This section follows a nanobody, a single-domain antibody fragment of 115 residues, as it is altered piece by piece against an N-acetyltransferase from Eubacteriales. Enzymes of this kind transfer an acetyl group from acetyl-coenzyme A to an amine, and the sequence used here may be one domain of a larger protein. Every structure and every outcome below is computed, the outcomes by comparing how a structure prediction model scores the interface before and after a change; nothing has been measured.

The target sequence is: MMKIETERLYIRHFVNEDASICFEGWGTDEHLGDFIMGYPMNMDQMNSFVNAMVKNTNAWVIVEKESGACIGYISFDIPYQELRIGEIGYVIGEKWHGKGYGTEAVKKMISEYLSKDRLYLIEAKCNIDNKPSLNLLEKVGFIKDGVLRKRRIDKNTGEYRDLVVYSITTNDK
The starting nanobody sequence is: QVQLQESGGGLVQAGGSLRLSCAVSGIDFSRSDMYWYRQAPGKQRELVAIINKFLVTYYADSAKGRFTISRDNTKNTVYLQMDNLKPEDTAVYYCNAERSGDQYWGQGTQVTVSS

Predicted complex (target, then binder):
């Protein structure tokens, strides 16, 4: 199966055996629980997640070349193929933050998906409090479309949080 | 039009069990994350449980070990099995669906636990 490569990363489809490396690499990262549903993960939950992802041809494991470690994943949600509009989601494990890996991976996958044969527009929606993700999207070249007021409920405090919407089109790159 | 309809609430004695259901229409249920919240009189609405589109679950501390969230994507329905109920579980229970940043709420179902 073909791998997508960057300078430091392999980006490939999920296989059933990935549950253990995903769990070890990012599955119990406490900071992901602040902005991601169903956190923390245990191995049973991670097996369920990977099983779903193996069936998804728009889901990708991110592997760091030198260590072979799973540092995160990227997925695209494309509900209507004929519209050529999709939504990107991604996770980068905390121990890999601050090294440009997230930007490197997302930038590559945006390039792979923004084409005449795939997507015209990719959207991203991010909790306003998730500063690392907001910064990453802007570094990659996403344009802020707006703010959806009070779309998320913080699972720790019960308070409502705004959701920032970004997009990037084939004309923007 | 999106509709969420809870059912299964009622009056039960302490130590008893109830199973709540929430039937969902008008959205792509299989791509939606599902939540149960509750709100007791005079209190803030609080999260009880989550089951996301990948079947990963989360429970608030007050629910762990006693409540089980599940979903059936063929019936577009999410469930909350509540066992060993206590008077402090008395509340209106709300179903909530999230799809790509849009949230939808049911009208709620009353659960009353008597001692």
């Amino acid at each position: 199966m073909m791998k997508i490569e960057t300078e430091r990363l392999y980006i490939r489809h999920f296989v059933n055996e990935d549950a253990s490396i995903c769990f070890e690499g990012w599955g119990t990262d406490e900071h992901l629980g602040d902005f991601i549903m169903g956190y923390p993960m245990n191995m049973d939950q991670m097996n369920s997640f990977v099983n779903a992802m193996v069936k998804n041809t728009n889901a990708w494991v991110i592997v760091e070349k030198e260590s072979g470690a799973c540092i995160g994943y990227i997925s695209f949600d494309i509900p209507y193929q004929e519209l050529r509009i999709g939504e990107i989601g991604y996770v980068i494990g905390e121990k890999w933050h601050g090294k440009g890996y997230g930007t490197e991976a997302v930038k590559k996958m945006i390039s792979e998906y923004l084409s005449k044969d795939r997507l015209y527009l990719i959207e991203a929606k991010c909790n306003i409090d998730n500063k690392p993700s907001l910064n990453l999207l802007e570094k990659v070249g996403f344009i802020k479309d707006g703010v959806l007021r009070k779309r998320r409920i913080d699972k720790n405090t019960g308070e409502y949080r705004d959701l920032v919407v970004y997009s990037i089109t084939t004309n923007d790159k | 039009q999106v509709q969420l309809q809870e059912s299964g609430g009622g009056l039960v004695q302490a130590g008893g069990s109830l199973r709540l259901s929430c039937a969902v229409s008008g959205i792509d249920f299989s791509r939606s994350d599902m939540y149960w919240y509750r709100q007791a009189p005079g209190k803030q609405r609080e999260l009880v449980a989550i089951i996301n589109k990948f079947l990963v679950t989360y429970y608030a501390d007050s629910a762990k070990g006693r409540f089980t969230i599940s979903r059936d994507n063929t019936k577009n329905t999410v469930y909350l099995q509540m066992d060993n109920l206590k008077p402090e579980d008395t509340a209106v229970y709300y179903c909530n669906a999230e799809r790509s940043g849009d949230q939808y709420w049911g009208q709620g179902t009353q659960v009353t636990v008597s001692s």

Residues are numbered sequentially along each chain as shown, not by an antibody numbering scheme.

In the starting design, all three binding loops and part of the framework meet the target. In CDR2, the binder's Phe54 lies against a helical patch formed by the target's Phe49, Ala52 and Met53. Val56 sits beside Gly38 and Gln45 of the target, and the backbone of Thr57 hydrogen-bonds to Gln45. Ile50, together with Tyr35 of CDR1, covers the target's Met37. The other half of the interface is more polar. Arg31 of CDR1 and Arg99 of CDR3 both form salt bridges with the target's Asp77, while Glu98 pairs with Arg152. Ser100 hydrogen-bonds to Glu87 and Lys125, and Gln103 reaches the backbone of Arg151. At the edge, the framework residues Tyr37 and Trp105 rest on the target's Ile153, and Leu47 and Tyr58 lie along Lys155.

The first step makes two replacements, Asp28 to Ile in CDR1 and Phe54 to Tyr in CDR2. Asp28 has no steady contact with the target, whereas Phe54 covers Phe49, Ala52 and Met53. The pair is favored by the calculation, and both replacements are carried forward. Ile28 now touches the target's Tyr80, and Tyr54 keeps all three of its predecessor's neighbors. An apolar side chain probably suits the surface of Tyr80 better than a charged one, but the two effects cannot be separated.

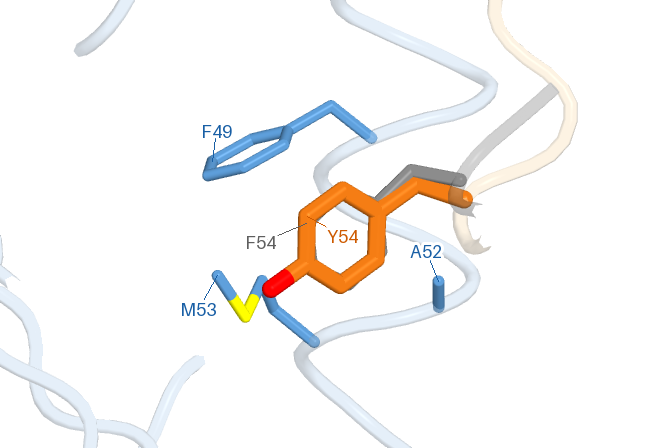
Close-up of Phe54 to Tyr, with the old side chain in gray, the new one in orange and the target's Phe49, Ala52 and Met53 in blue. The close-ups each come from a single predicted structure, whose polar contacts are dashed; some don't hold up in repeat predictions, and the text doesn't count them.

The next step turns to the tip of CDR3, with Ser100 to Arg and Gly101 to Leu. Ser100 hydrogen-bonds to the target's Glu87 and Lys125, and Gly101 only grazes Arg151, Arg152 and Leu163. The double variant is a poorer predicted binder, so the working design stays as it was. The model does not settle on a reliable placement for it, so its new contacts cannot be described. Two much larger side chains may simply be hard to fit where small ones sat.

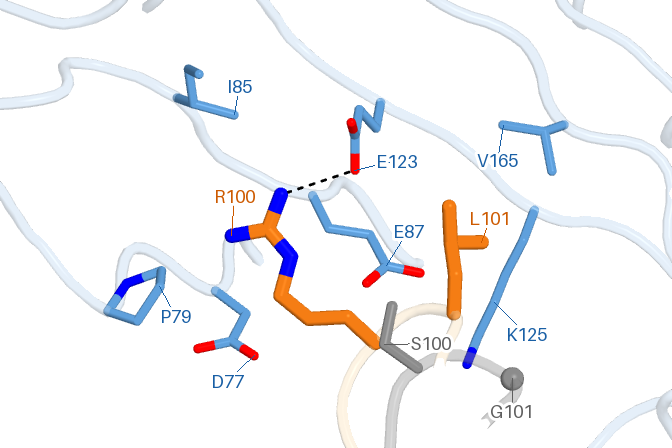
Close-up of Ser100 to Arg and Gly101 to Leu, with the target's Asp77, Pro79, Ile85, Glu87, Glu123, Lys125 and Val165.

Ser100 to Arg is then tried alone, with Gly101 kept. The serine being replaced has the same hydrogen bonds to Glu87 and Lys125 as before. This single replacement is also disfavored by the calculation and is not kept. Again the predicted placement is too uncertain to read contacts from. The arginine is therefore enough by itself to bring a loss, plausibly because it is long and brings a positive charge near the target's Lys125. What Leu101 would do alone remains unknown.

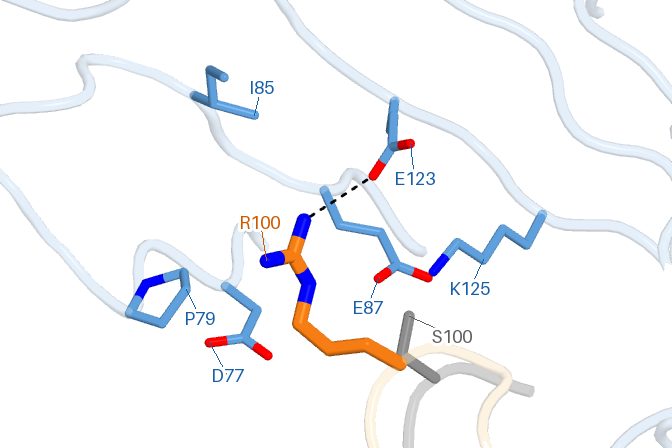
Close-up of Ser100 to Arg, with the target's Asp77, Pro79, Ile85, Glu87, Glu123 and Lys125.

Two neighbors in CDR3 change together in the following step: Arg99 to Asn and Ser100 to Tyr. Arg99 holds a salt bridge with the target's Asp77, and Ser100 still bonds to Glu87 and Lys125. The result is a far poorer predicted binder, and the working design is unchanged. No trustworthy arrangement emerges for the new side chains. Asparagine carries no charge to pair with Asp77, which may contribute, but the share owed to the bulky tyrosine is not isolated.

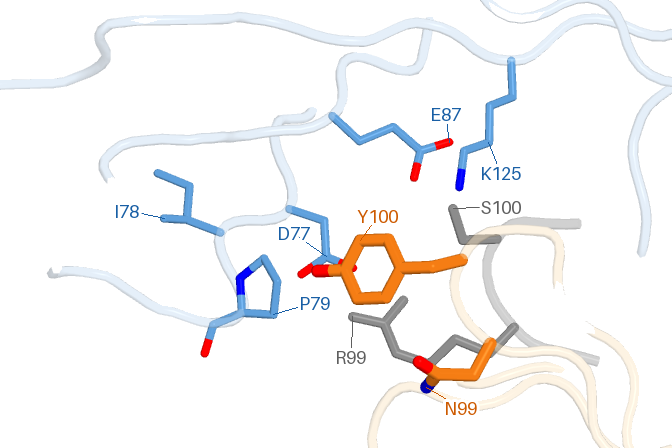
Close-up of Arg99 to Asn and Ser100 to Tyr, with the target's Asp77, Ile78, Pro79, Glu87 and Lys125.

In CDR1, Tyr35 to Pro is a replacement at a residue that lies against the target's Met37. The calculation favors it, and Pro35 joins the working design. The proline still touches Met37, and two neighbors now help: Asp33 also leans on Met37, and the side chain of Asn52 hydrogen-bonds to the Met37 backbone. A smaller side chain may let these neighbors come closer.

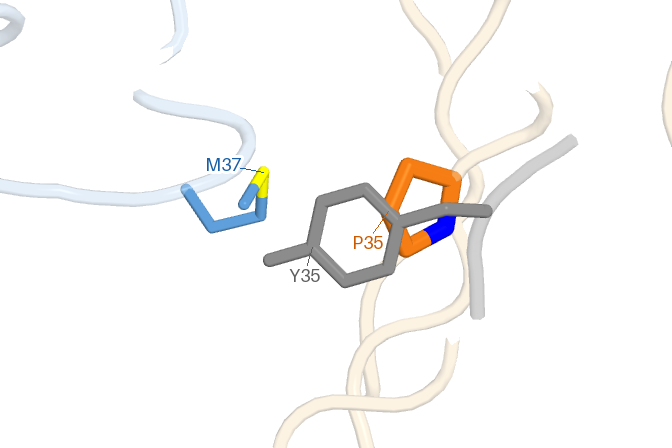
Close-up of Tyr35 to Pro, with the target's Met37.

Asp102 to Val comes next, in CDR3. The aspartate has no steady contact with the target, although Arg151 is nearby. With valine in its place the design is a far better predicted binder, and Val102 is carried forward. It rests on Arg151, and Gln103 gains a backbone-to-backbone hydrogen bond with that same residue. Ile50 also reaches Gly38. There is a cost, as Ser100 gives up its hydrogen bonds to Lys125 and merely touches it, while keeping the one to Glu87. The likely gain is an apolar side chain where a charged one had found no partner.

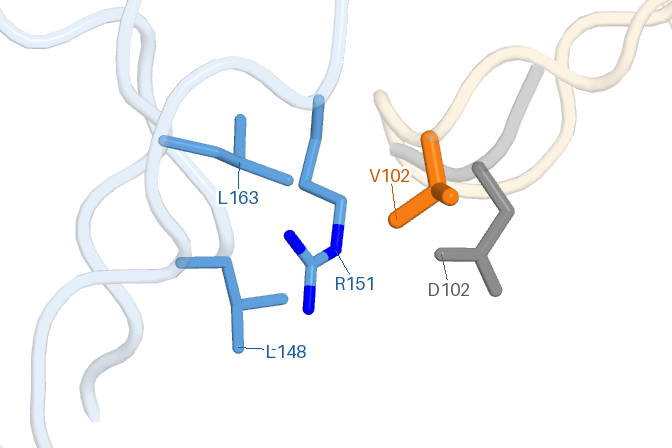
Close-up of Asp102 to Val, with the target's Leu148, Arg151 and Leu163.

Attention moves to CDR2 with Val56 to Leu. In the working design Val56 nestles against the target's Gln45 and Phe49. The replacement is strongly disfavored by the calculation, and valine stays. Leu56 keeps both neighbors and adds Ser48, yet contacts disappear elsewhere: Tyr37 leaves Ile153, Ile50 leaves Gly38, and Asn52 loses its hydrogen bond to the Met37 backbone. The extra size probably disturbs a close fit.

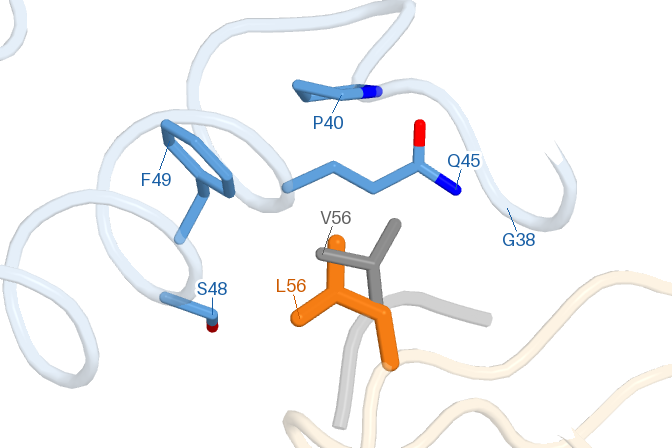
Close-up of Val56 to Leu, with the target's Gly38, Pro40, Gln45, Ser48 and Phe49.

Asp33 to Trp tests a large aromatic side chain in CDR1, where the aspartate touches Met37 of the target. This makes a far poorer predicted binder, and Asp33 is retained. Trp33 covers both Ile36 and Met37, but Tyr37 no longer reaches Ile153 and Asn52 again loses its bond to the Met37 backbone. More local contact does not compensate here, perhaps because so bulky a ring shifts its surroundings.

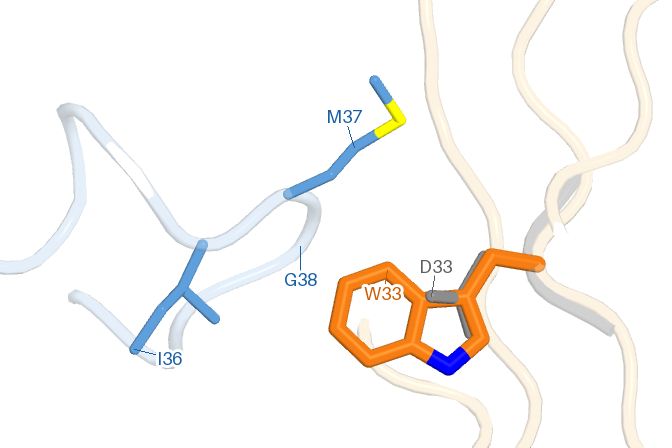
Close-up of Asp33 to Trp, with the target's Ile36, Met37 and Gly38.

Two CDR3 replacements follow together, Glu98 to Arg and Gln103 to Trp. Glu98 forms a salt bridge with the target's Arg152. Gln103 shares a backbone-to-backbone hydrogen bond with Arg151, lies against Arg152, and uses its side chain to bond to the backbone of Ile153. The calculation strongly disfavors the pair, and neither is kept. The variant's own placement is unreliable, so no new contacts can be claimed. Putting a positive charge opposite Arg152 is a plausible source of trouble, though the tryptophan's part is not separable.

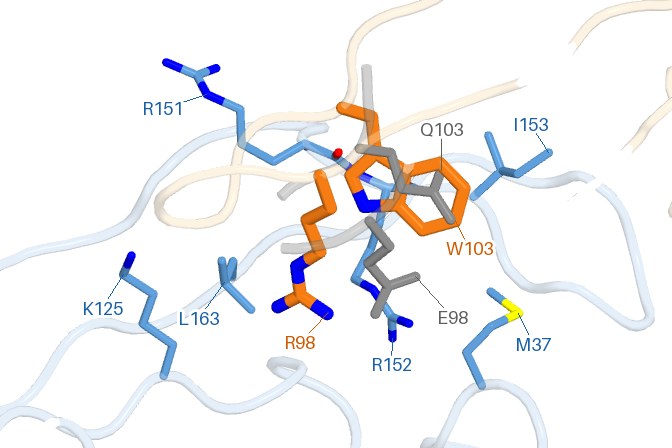
Close-up of Glu98 to Arg and Gln103 to Trp, the variant laid onto the earlier design's pose, with the target's Met37, Lys125, Arg151, Arg152, Ile153 and Leu163.

Position 56 is revisited with Val56 to Tyr, again replacing a valine that sits on Gln45 and Phe49. The outcome is a far poorer predicted binder, and the working design stands. Tyr56 hydrogen-bonds to the backbone of the target's Gly38 and touches Gln45, Ser48 and Phe49, while Val102 gains Leu163. Against that, Tyr37 loses Ile153, Leu47 loses Lys155, and Asn52 loses the Met37 backbone. As with leucine, a side chain larger than valine seems to fit poorly, even when it forms a new hydrogen bond.

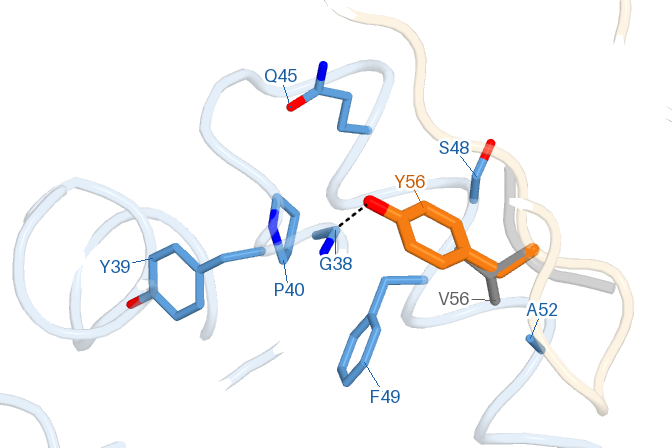
Close-up of Val56 to Tyr, the old binder laid onto the new pose, with the target's Gly38, Tyr39, Pro40, Gln45, Ser48, Phe49 and Ala52.

The next step pairs Arg31 to Glu in CDR1 with Gly101 to Ser in CDR3. Arg31 holds its salt bridge with Asp77 and also rests on Pro79, while the backbone of Gly101 hydrogen-bonds to Arg152. Together they are disfavored by the calculation and are not adopted. Ser101 keeps that backbone bond and touches Lys125 and Leu163, but Glu31 now sits near Asp77. Ile28 loses Tyr80, and Val102 loses Arg151. Repulsion between two negative charges is the likeliest problem, though the serine's effect is not isolated.

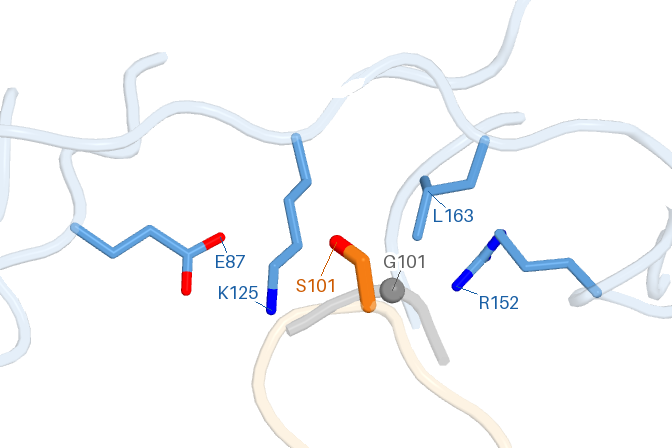
Close-up of Gly101 to Ser, with the target's Glu87, Lys125, Arg152 and Leu163.

Thr57 to Leu in CDR2 and Glu98 to Asp in CDR3 are introduced together. The backbone of Thr57 hydrogen-bonds to the target's Gln45, and Glu98 has its salt bridge with Arg152. The resulting design is a better predicted binder, and both replacements are carried forward. Each old interaction survives: Leu57 keeps the backbone bond, and Asp98 keeps the charge pairing with a shorter side chain. The contacts therefore do not explain the gain, nor show which replacement brings it.

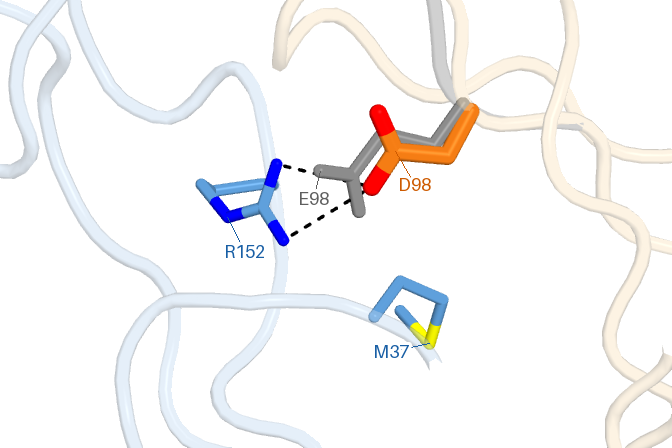
Close-up of Glu98 to Asp, with the target's Met37 and Arg152.

Arg31 to Val and Ser100 to Asn form the next pair. Arg31 still pairs with Asp77 and touches Pro79, and Ser100 hydrogen-bonds to Glu87. The calculation strongly disfavors the combination, leaving the working design as it was. Val31 has no steady contact with the target. Asn100 retains the bond to Glu87, and Arg99 even gains a salt bridge with that residue. Losing the charge at position 31 is a reasonable suspect, but asparagine's larger size could also matter.

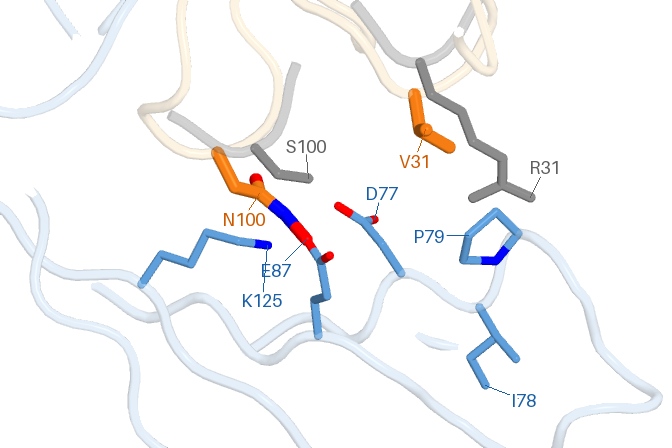
Close-up of Arg31 to Val and Ser100 to Asn, with the target's Asp77, Ile78, Pro79, Glu87 and Lys125.

Ser100 to Asp then changes a single residue, the serine bonded to the target's Glu87. It yields a poorer predicted binder, and serine remains. The aspartate sits against Glu87 and close to Asp77, both negatively charged like itself. Val102 gains contact with Lys125, while Tyr37 loses Ile153. Charge repulsion offers a simple explanation.

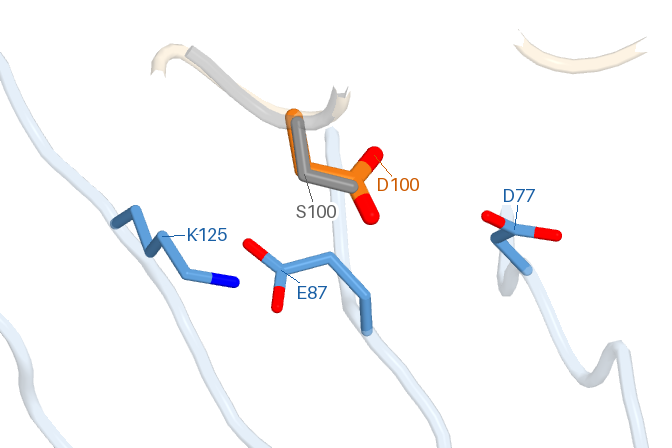
Close-up of Ser100 to Asp, with the target's Asp77, Glu87 and Lys125.

Tyr54 to Leu and Val102 to Phe alter CDR2 and CDR3 at once. Tyr54 covers Phe49, Ala52 and Met53 of the target, and Val102 rests on Arg151. The double variant is a far poorer predicted binder and is set aside. Leu54 keeps the same three neighbors, whereas Phe102 moves to Leu148. Ser100 regains hydrogen bonds to Lys125, but Ile28 loses Pro79, Tyr37 loses Ile153 and Leu47 loses Lys155. The larger ring at position 102 may disturb the fit, though the loss of tyrosine's aromatic ring may count as well.

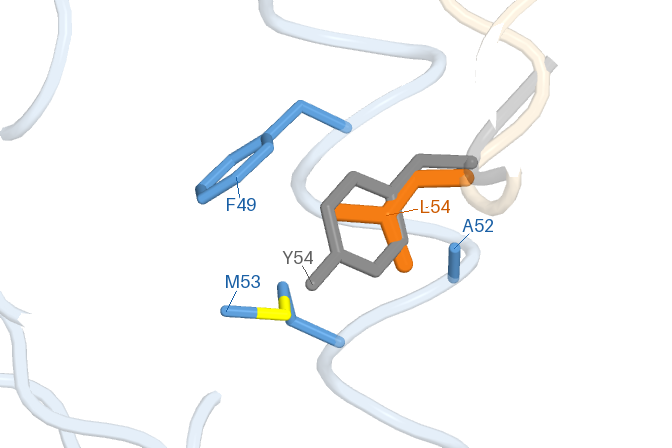
Close-up of Tyr54 to Leu, with the target's Phe49, Ala52 and Met53.

Another pair joins Arg31 to Tyr in CDR1 with Asn52 to Asp in CDR2. Arg31 has its salt bridge with Asp77 and its contact with Pro79. The side chain of Asn52 hydrogen-bonds to the backbone of Met37 and Gly38. The calculation disfavors the pair, and neither is kept. Tyr31 still touches Asp77 and Pro79, but without a charge to pair, and Asp52 has no steady contact. Lys53 picks up a salt bridge with Asp77 just as Arg99 loses its own. The lost polar contacts probably matter, in proportions that cannot be assigned.

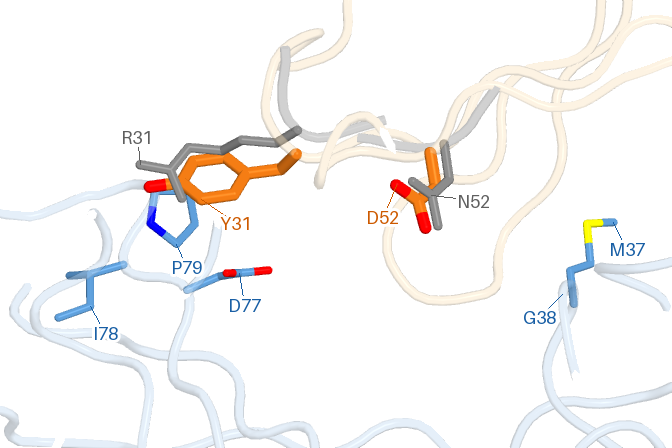
Close-up of Arg31 to Tyr and Asn52 to Asp, with the target's Met37, Gly38, Asp77, Ile78 and Pro79.

Ser100 to Thr offers a closer relative of the serine that bonds to Glu87. The calculation sees essentially no change, and the working design keeps serine. Thr100 touches Glu87 and hydrogen-bonds to Lys125 through both side chain and backbone. Val102 gains Lys125, while Tyr37 loses Ile153. Threonine is still small and still carries a hydroxyl group, which may be why it is tolerated.

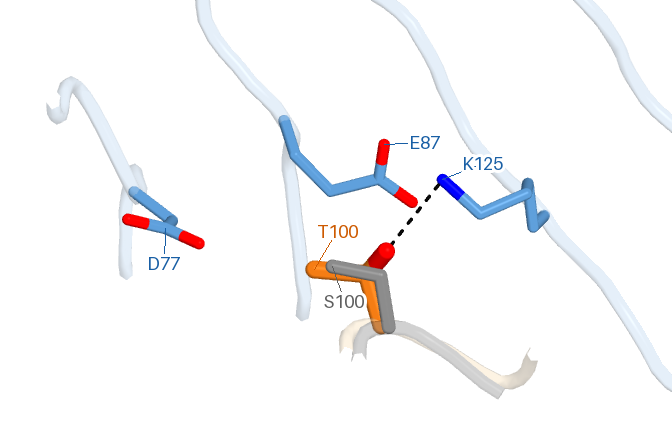
Close-up of Ser100 to Thr, with the target's Asp77, Glu87 and Lys125.

Val102 to Ile makes a similarly modest change at the valine resting on Arg151. As a predicted binder the variant is level with the working design, which therefore keeps valine. Ile102 shifts its contact to Leu148. The two side chains are both apolar and branched and differ little in size, so a near-equal result is unsurprising.

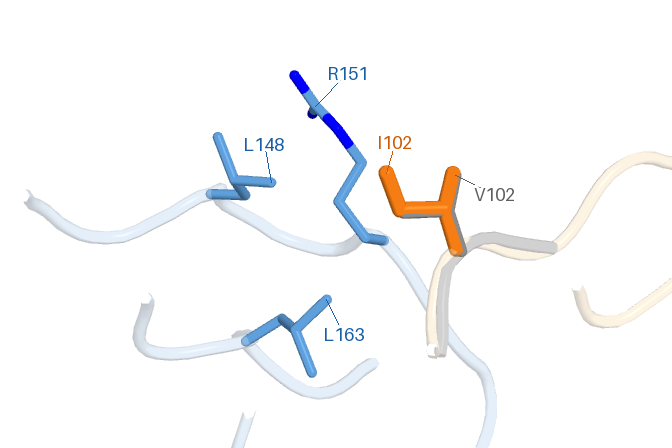
Close-up of Val102 to Ile, with the target's Leu148, Arg151 and Leu163.

The best design overall is thus the working design that carries Ile28, Pro35, Tyr54, Leu57, Asp98 and Val102. It is a far better predicted binder than the starting nanobody, and its interface is predicted with confidence.

The final nanobody sequence is: QVQLQESGGGLVQAGGSLRLSCAVSGIIFSRSDMPWYRQAPGKQRELVAIINKYLVLYYADSAKGRFTISRDNTKNTVYLQMDNLKPEDTAVYYCNADRSGVQYWGQGTQVTVSS

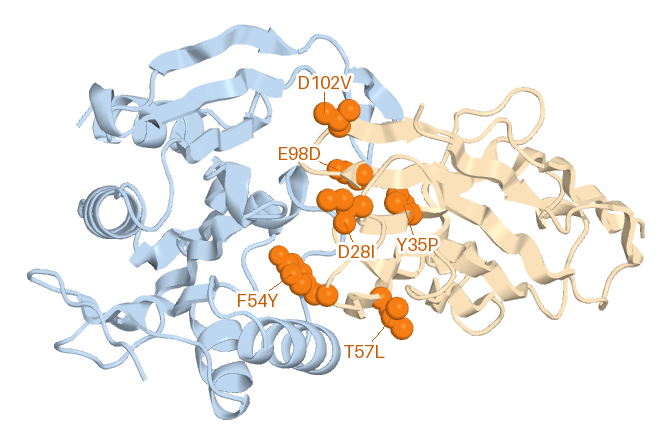
The whole final complex, with the target in pale blue, the binder in pale orange and the side chains that differ from the start as orange spheres.

Taken together, the predictions favor a binder that matches two different surfaces. Around the target's Met37 and its helical patch, they favor compact side chains and close fit. Proline at position 35 does better than tyrosine, and valine at 56 does much better than leucine or tyrosine. Asp33 is best not exchanged for tryptophan. Asn52 is worth keeping for its bonds to the backbone of Met37 and Gly38, although its one replacement came with another. An aromatic residue at 54 suits Phe49, Ala52 and Met53, with tyrosine present in the best design, but its advantage over phenylalanine or leucine is not isolated.

Across the charged surface, the predictions favor complementary charge. Arg31 and Arg99 face Asp77, and an acidic residue at 98 faces Arg152. Every departure from arginine at 31 or 99 accompanies a loss, always alongside a second replacement. Aspartate at 98 keeps the salt bridge, but its benefit over glutamate is unproven because Leu57 arrived with it. Position 100, between Glu87 and Lys125, wants a small side chain with a hydroxyl group: serine and threonine are equivalent, while arginine and aspartate each do worse alone. Position 102 wants a modest apolar side chain, valine or isoleucine, rather than aspartate; phenylalanine is doubtful, having been tried only alongside Leu54.

What to avoid is bulk at 33 and 56, a negative charge at 100, and probably one at 31. New contacts at a replaced residue are no guarantee of a better prediction: leucine and tyrosine at 56 and tryptophan at 33 all gain neighbors while contacts elsewhere, such as Tyr37 with Ile153, are lost.